The target is a rubrerythrin diiron-binding domain-containing protein from Thermotogota.

Target sequence: MIGPRDLLNIALRIESTGYSYYKNLTEKTEGETKALFERLAEQERDHSRKFKEILEKYEQDLNPSDEVLGYLEALAEISIFPKLEETPPDDLREAVRRAIEVEKDSIVFYSEILSYVPEKEPVQTIIDEEKKHLRDLLRLEV

Starting antibody Fv, with heavy chain (HC) and light chain (LC) each numbered sequentially: VH: QITLKESGPTLVKPTQTLTLTCTVSGFSLASYKVNWIRQPPGKALEWLGVISHRGGKYYNAAFMSRLTITKDNSKNQVVLTMNNMDPVDTATYYCARNYRFVGGQLFDYWGQGTLVTVSS VL: DIQMTQSPSSLSASVGDRVTITCKASQDILINLAWYQQKPGKAPKLLIYDASFRFTGVPDRFSGSGYGTDFTFTISSLQPEDIATYFCQQHFSPSATFGQGTKLEIK

A model of the two together, with the target as the first chain:
């Protein structure tokens, strides 16, 4: 079972792995589609940096209940990381669908941890940017 | 206590198939990925592949045509099969557990390794 | 594949010295860099992950830093039991790759 600091570590790894996913897609695409994935990758990189900074500030455990920890652990293990650990599908439509599902799950995950961070604004900014990622992916013609 | 132990033949002839078994203890194969890594004498480590907790497999492209990783959760065993062995495949072979929640592969616990020599 | 280049390939130092080893990735891997210790005839042991986080039970004298492509591993005060080969490994992409290693000896 994960501890409270593990939530921020998981968030950091979600963003880091998302960066790798979008970078792979940039290598497989051209034009405005490539430009979109480059922007998404760079934002994931910036989010990873922000979560690392938050984690480095807090030497004490966050204090969510064991029920909340168990729920977020399950979301990461069952839904988020299985989609991110695999190389993007060769079919671009399927790769984009998977990205859309990960963006949705990430928004849920970060929204749940928002209650437990002392400074909510950095996490809220990341949530808002993930919502924009979701909108941009949904508009993409593939 | 978390342990991994490689077992199998220490000498294989060229063209033969190598089969190695990794027996694990102190954790569940239903919860953790397990990797195979090798190290030729005096050379760098080479990652061979991984089997996920749900049985998904991912292999190093250089070896994927002759490599198979399987597991049996009830026996706590992960099995490496490598076809068409060549003297350049002489190495110490390790199995290693994957740290959780990592997009790539991160090896928190390793077996002791087994030296496999490929020669006539 | 992401190539990992370590420097130096070998190093000789005295007990109590500060030892520094570097690792360069061929592309941006953010913080996804691990350091391992391998003593002669033994399996590798994880020391550092995510560039700077010590694994369970690892002494304070071992530390790591870096982001992007350039990473540093430091032993703050070398002990006799630290004789080993040290190597970095990227855990960014699904296909793991390792540095060639740095052999550390006590003079």
């Amino acid at each position: 079972m994960i501890g409270p600091r593990d939530l921020l570590n998981i968030a950091l790894r979600i963003e880091s792995t998302g960066y790798s996913y979008y970078k792979n897609l940039t290598e497989k695409t051209e034009g405005e589609t490539k430009a979109l994935f480059e922007r998404l990758a760079e934002q994931e990189r910036d989010h990873s940096r922000k979560f690392k900074e938050i984690l480095e500030k807090y030497e004490q455990d966050l204090n969510p209940s064991d029920e909340v920890l168990g729920y977020l652990e399950a979301l990461a293990e069952i839904s988020i990381f299985p989609k991110l650990e695999e190389t993007p599908p060769d079919d671009l439509r399927e790769a984009v669908r998977r990205a859309i599902e990960v963006e949705k799950d990430s928004i849920v995950f970060y929204s749940e941890i928002l209650s437990y961070v002392p400074e909510k604004e950095p996490v809220q900014t990341i949530i808002d940017e993930e919502k924009k990622h979701l909108r941009d992916l949904l508009r993409l013609e593939v | 206590q978390i342990t991994l132990k490689e077992s199998g033949p220490t000498l294989v002839k060229p063209t033969q198939t190598l089969t190695l078994t990794c027996t694990v203890s102190g954790f569940s194969l239903a919860s953790y990925k397990v990797n195979w890594i090798r190290q030729p004498p005096g050379k760098a480590l080479e990652w061979l592949g991984v089997i996920s907790h749900r049985g998904g497999k991912y292999y190093n492209a250089a070896f994927m045509s002759r490599l198979t990783i399987t597991k049996d959760n009830s026996k706590n065993q992960v099995v490496l099969t490598m076809n068409n062995m060549d003297p350049v495949d002489t190495a110490t072979y390790y199995c290693a557990r994957n740290y959780r929640f990592v997009g790539g592969q991160l090896f928190d616990y390793w077996g002791q390794g087994t030296l496999v020599t490929v020669s006539s | 594949d992401i190539q990992m280049t370590q420097s130096p390939s070998s190093l000789s130092a005295s007990v109590g010295d500060r030892v520094t080893i570097t690792c360069k990735a061929s592309q941006d891997i953010l913080i996804n860099l691990a350091w391992y210790q391998q003593k002669p005839g033994k399996a590798p042991k994880l020391l550092i992950y995510d560039a700077s986080f010590r694994f369970t039970g690892v002494p304070d004298r071992f530390s790591g830093s870096g982001y992007g492509t350039d990473f540093t591993f430091t032993i703050s005060s070398l002990q006799p039991e630290d004789i080993a080969t040290y190597f970095c490994q990227q855990h960014f992409s699904p296909s793991a790759t390792f540095g060639q290693g740095t052999k550390l000896e006590i003079k």

All structures and binding effects here are computed predictions, not measurements.

## Candidate 1

HC R100->S replaces a CDR-H3 arginine that forms salt bridges with target E73 and E77 and a backbone hydrogen bond to target R13. Carrying this mutation, the modelled complex appears far less stable than with the parent sequence, meaning the best design so far. No reliable pose emerges, probably because serine has neither the charge nor the reach to engage those glutamates.

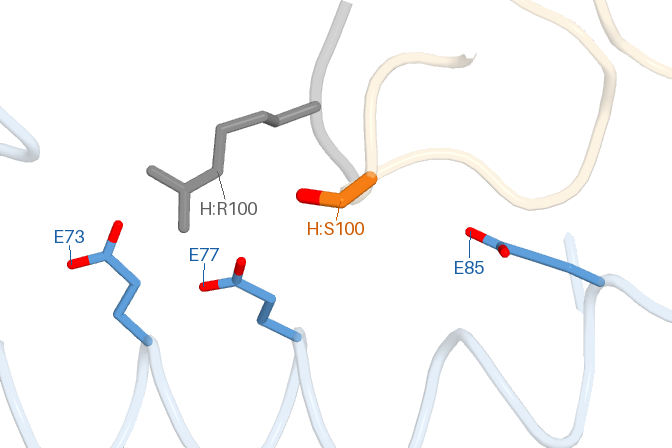
HC R100->S near target E73, E77 and E85, with the old side chain gray, the new one orange and target residues blue. Dashes in these pictures mark polar contacts in a single prediction; a bond that most other predictions lack is treated as absent in the text.

## Candidate 2

HC Y58->F/V102->A changes a CDR-H2 tyrosine that grazes target T87 and a CDR-H3 valine resting against target R13. Relative to the parent sequence, the pair is predicted to weaken association greatly. The new binding geometry is uncertain. Trimming the valine may cost useful packing, but its effect cannot be separated from the loss of the tyrosine hydroxyl.

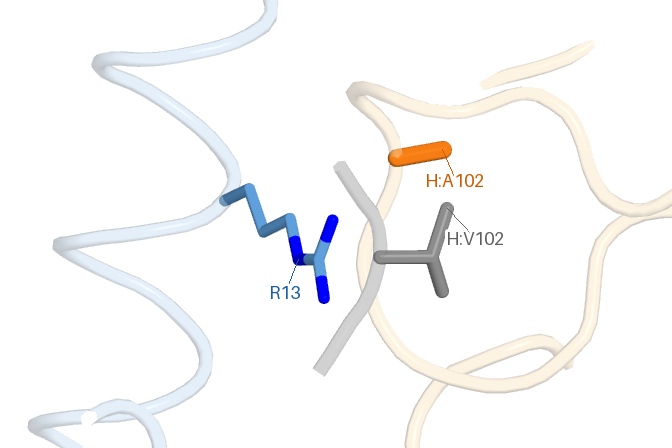
HC V102->A beside target R13.

## Candidate 3

HC R100->I/G103->S alters the arginine paired with target E73 and E77, plus a CDR-H3 glycine in light contact with target T17, F81 and E85. Upon these mutations, the complex is expected to form much less readily, and its pose is unresolved. Like serine, isoleucine removes the positive charge at HC 100, although replacing the glycine could also strain the loop.

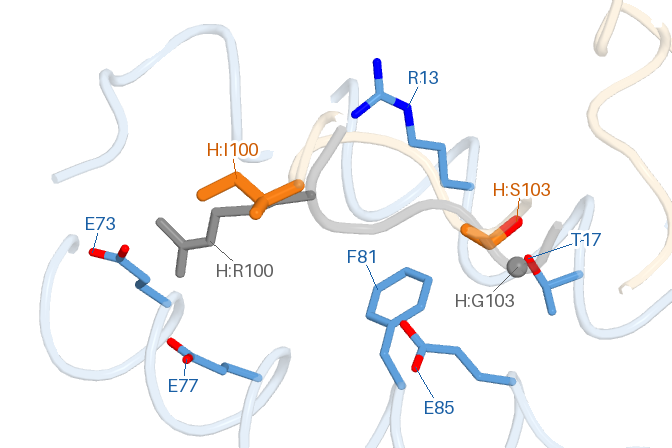
HC R100->I/G103->S overlaid on the parent pose, with target R13, T17, E73, E77, F81 and E85.

## Candidate 4

HC G103->P/LC F92->V changes the same glycine and a CDR-L3 ring lying against target Y19 and S20. With both mutations, the predicted complex looks far less stable than the parent's and has no dependable pose. Valine probably covers less of that surface, and proline may restrict the CDR-H3 backbone. Either could be responsible.

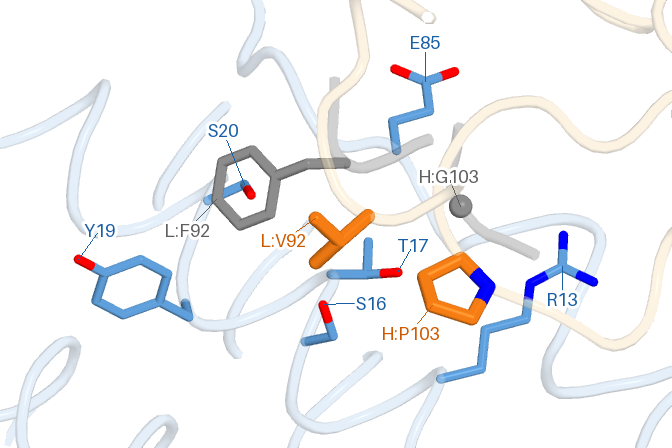
HC G103->P/LC F92->V among target R13, S16, T17, Y19, S20 and E85.

## Candidate 5

HC V102->F/LC D28->V replaces the valine against target R13 and a CDR-L1 aspartate that forms a salt bridge with target R45. Compared with the parent sequence, computed association is much weaker. New contacts cannot be assigned with confidence, but valine cannot keep the salt bridge, and phenylalanine may crowd CDR-H3.

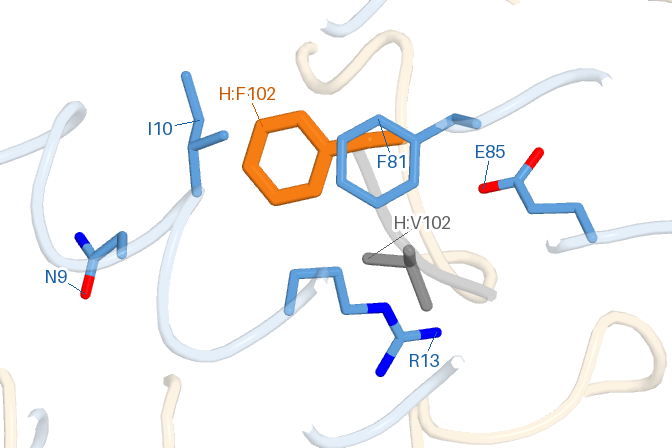
HC V102->F near target N9, I10, R13, F81 and E85.

## Candidate 6

HC K33->H swaps a CDR-H1 lysine that lies against target E85 and pairs with its charge. After this mutation, the complex is predicted to form far less readily, with no well-defined pose. Histidine is shorter and mostly uncharged at neutral pH, so it likely makes a poor partner for the glutamate.

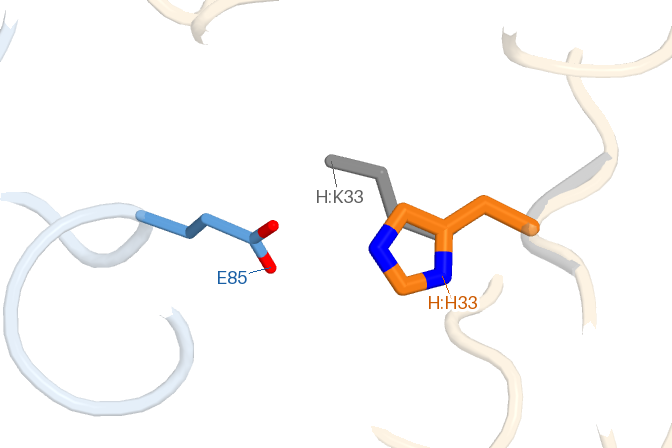
HC K33->H overlaid on the parent pose beside target E85.

## Candidate 7

LC L30->F changes a CDR-L1 leucine nestled among target S16, Y19 and R45. Carrying phenylalanine, the modelled complex appears much less stable than the parent's. The antibody cannot be placed reliably. Since both residues are hydrophobic, the size or shape of the rigid ring is the likely problem.

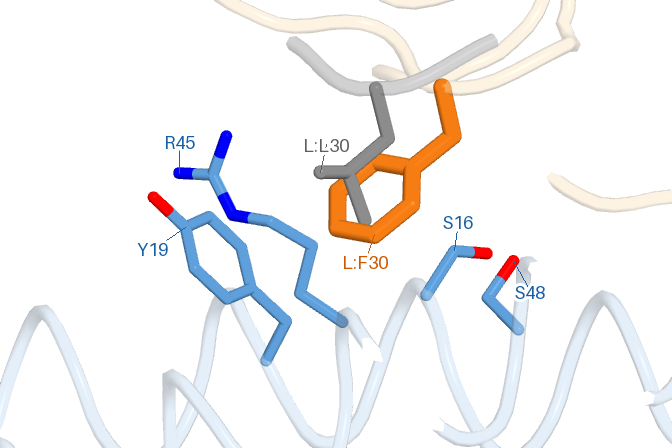
LC L30->F among target S16, Y19, R45 and S48.

## Candidate 8

LC D28->R/Y49->L replaces the aspartate paired with target R45 and a framework tyrosine that brushes target R13. Relative to the parent sequence, the pair sharply weakens predicted association. There is no trustworthy pose to inspect. Arginine would plausibly repel target R45, though losing the tyrosine may contribute too.

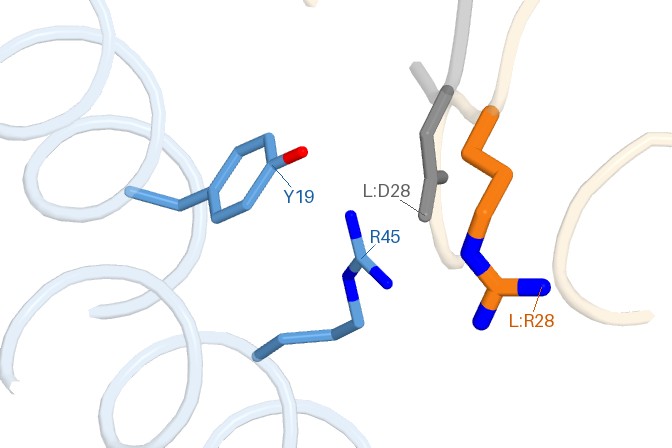
LC D28->R near target Y19 and R45.

## Candidate 9

LC D28->N/F92->Y revisits the partner of target R45 and the ring against target Y19 and S20. Upon these mutations, the complex is expected to form far less readily, and its geometry is unclear. Asparagine, like valine and arginine before it, lacks the negative charge at LC 28. Each came with another mutation, however, and here the added tyrosine hydroxyl might also fit poorly.

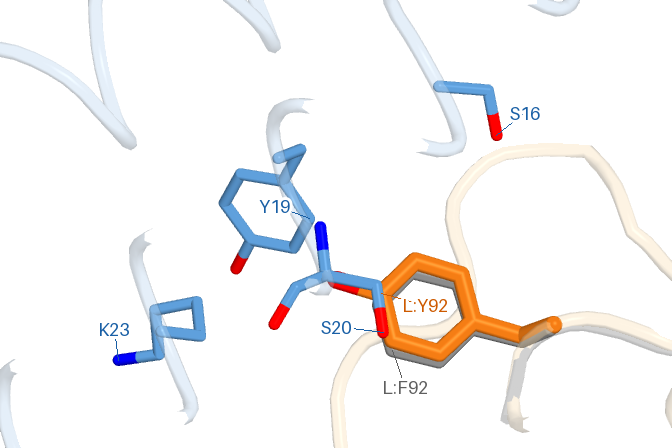
LC F92->Y overlaid on the parent pose, with target S16, Y19, S20 and K23.

## Candidate 10

The parent sequence is still the starting Fv, and LC I31->L changes a CDR-L1 residue touching target L12 and K52. Carrying leucine, the modelled complex appears far more stable, so this becomes the parent sequence.

Leucine touches the same target residues, but contacts shift elsewhere. HC F101 gains target D6 and loses A76, while HC V102 gains target N9. LC D50 loses its salt bridge to target R13, which now lies near the like-charged HC K33. These mixed changes do not clearly explain so large a gain. Perhaps branching farther from the backbone lets leucine seat the interface better.

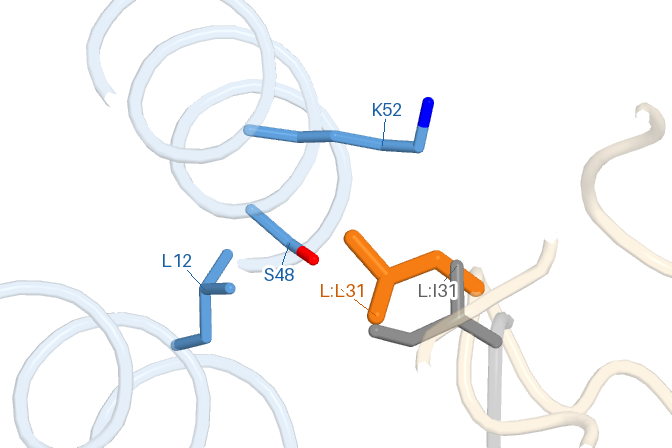
LC I31->L with target L12, S48 and K52.

## Candidate 11

HC K57->T/LC P94->V changes residues in CDR-H2 and CDR-L3, neither in persistent contact with the target. Relative to the parent sequence, the pair strengthens predicted association, and both mutations carry forward.

LC V94 now rests against target E86 and hydrogen-bonds to it through the backbone, while HC T57 stays uninvolved. Replacing proline frees a backbone NH, which could explain the gain, but neither mutation is tested alone.

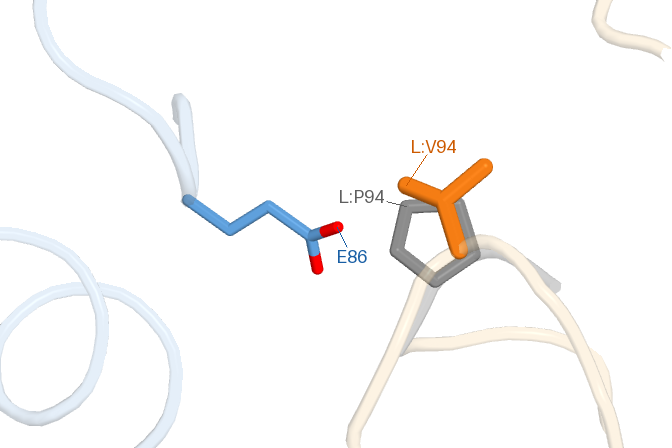
LC P94->V beside target E86.

## Candidate 12

HC V102->S/HC G103->P/LC L31->I/LC V94->P combines CDR-H3 changes with reversions to the starting light chain. In the parent, HC V102 contacts target N9, HC G103 skims target R13, LC L31 meets target L12 and K52, and LC V94 bonds to target E86. With these mutations, the complex is predicted to form much less readily, so the parent sequence stays.

HC S102 loses the packing against target N9 and only grazes target R13, which HC P103 now leans on. LC I31 keeps the same neighbours, but LC P94 releases target E86. Undoing mutations from the earlier gains probably hurts, and the CDR-H3 changes may add to the loss.

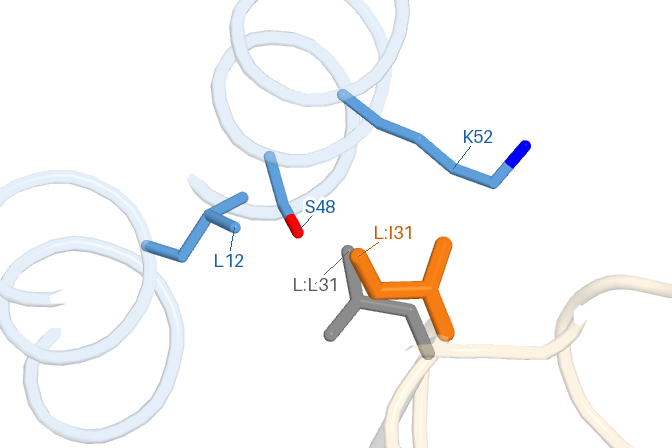
LC L31->I with target L12, S48 and K52.

## Candidate 13

In HC A30->T/HC G56->S/HC Y99->E/LC D50->Y, the first two positions, in CDR-H1 and CDR-H2, have no lasting target contact. HC Y99 in CDR-H3 hydrogen-bonds to target D6, and LC D50 in CDR-L2 only brushes target N9, L12 and K52. Carrying this set, the computed complex appears more stable, and the candidate becomes the parent sequence.

LC Y50 lies against target N9 and L12 and hydrogen-bonds to the target backbone at N9 and R13. LC S93 also gains a hydrogen bond to target E86. HC T30 and S56 remain uninvolved, while HC E99 puts a negative charge near target D6. The tyrosine's ring and hydroxyl may outweigh that repulsion, though no variant isolates their contribution.

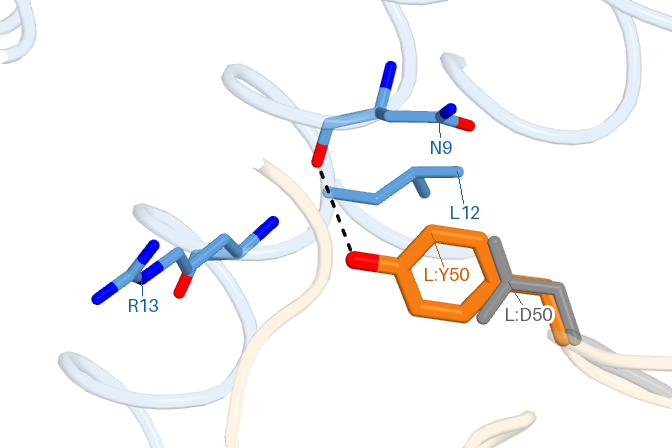
LC D50->Y with target N9, L12 and R13.

## Candidate 14

HC H53->R/F101->G/V102->I/G103->P changes a CDR-H2 histidine grazing target E77 and a stretch of CDR-H3. There, HC F101 contacts target I2, D6, I10, E73 and F81, HC V102 meets target N9, and HC G103 skims target R13. Relative to the parent sequence, predicted association is much weaker, and the mutations are dropped.

HC R53 forms salt bridges with target E73 and E77, but HC R100 loses its own and shifts toward target M1, D6 and N9. HC P103 settles against target L12, R13 and S16, while HC G101 and I102 make only glancing contacts. Losing the phenylalanine ring is a likely cost that the new contacts fail to repay, although the mutations cannot be judged separately.

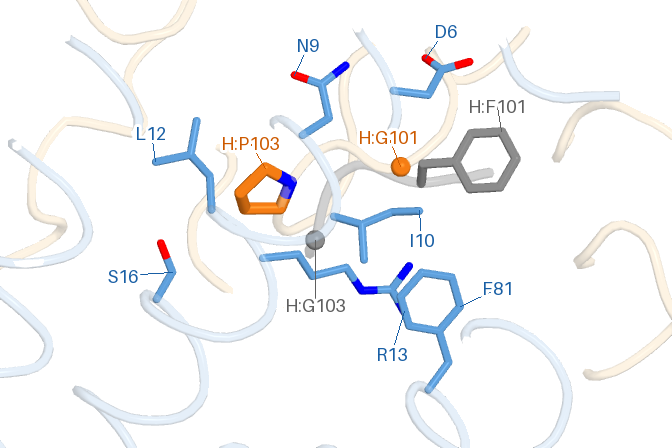
HC F101->G/G103->P among target D6, N9, I10, L12, R13, S16 and F81.

## What the predictions favor

Candidate 13 is the best overall, with predicted binding far better than the start. It carries HC A30->T/G56->S/K57->T/Y99->E and LC I31->L/D50->Y/P94->V.

Final sequence: VH: QITLKESGPTLVKPTQTLTLTCTVSGFSLTSYKVNWIRQPPGKALEWLGVISHRGSTYYNAAFMSRLTITKDNSKNQVVLTMNNMDPVDTATYYCARNERFVGGQLFDYWGQGTLVTVSS VL: DIQMTQSPSSLSASVGDRVTITCKASQDILLNLAWYQQKPGKAPKLLIYYASFRFTGVPDRFSGSGYGTDFTFTISSLQPEDIATYFCQQHFSVSATFGQGTKLEIK

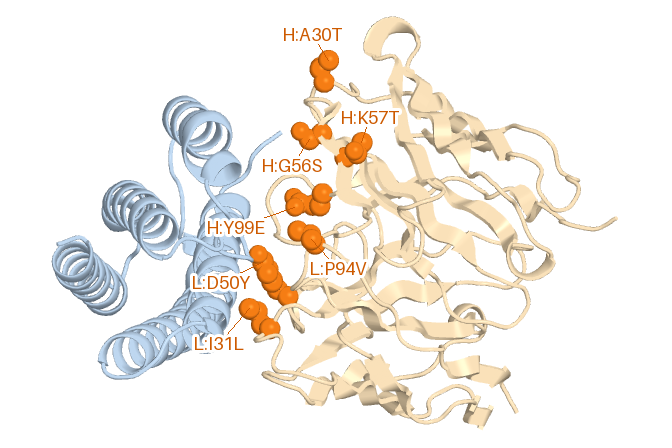
The final complex, with the target pale blue, the binder pale orange and side chains that differ from the start as orange spheres.

On the heavy chain, the predictions favor arginine at 100 for target E73 and E77, an aromatic ring at 101 against target I2, I10 and F81, valine at 102 and glycine at 103.

On the light chain, they favor an acid at 28 for target R45 and leucines at 30 and 31, with LC I31->L the only gain traced to a single mutation. With less direct evidence, they also favor tyrosine at 50 against target N9 and L12, phenylalanine at 92 against target Y19 and S20, and a residue at 94 whose backbone can bond to target E86.

They argue against removing the charges at HC 100 or LC 28, histidine at HC 33 and a bulky ring at LC 30. Resizing HC 101 or 102 and placing proline at HC 103 also look unfavorable, though those mutations, like the ones at LC 28, appear only in combinations.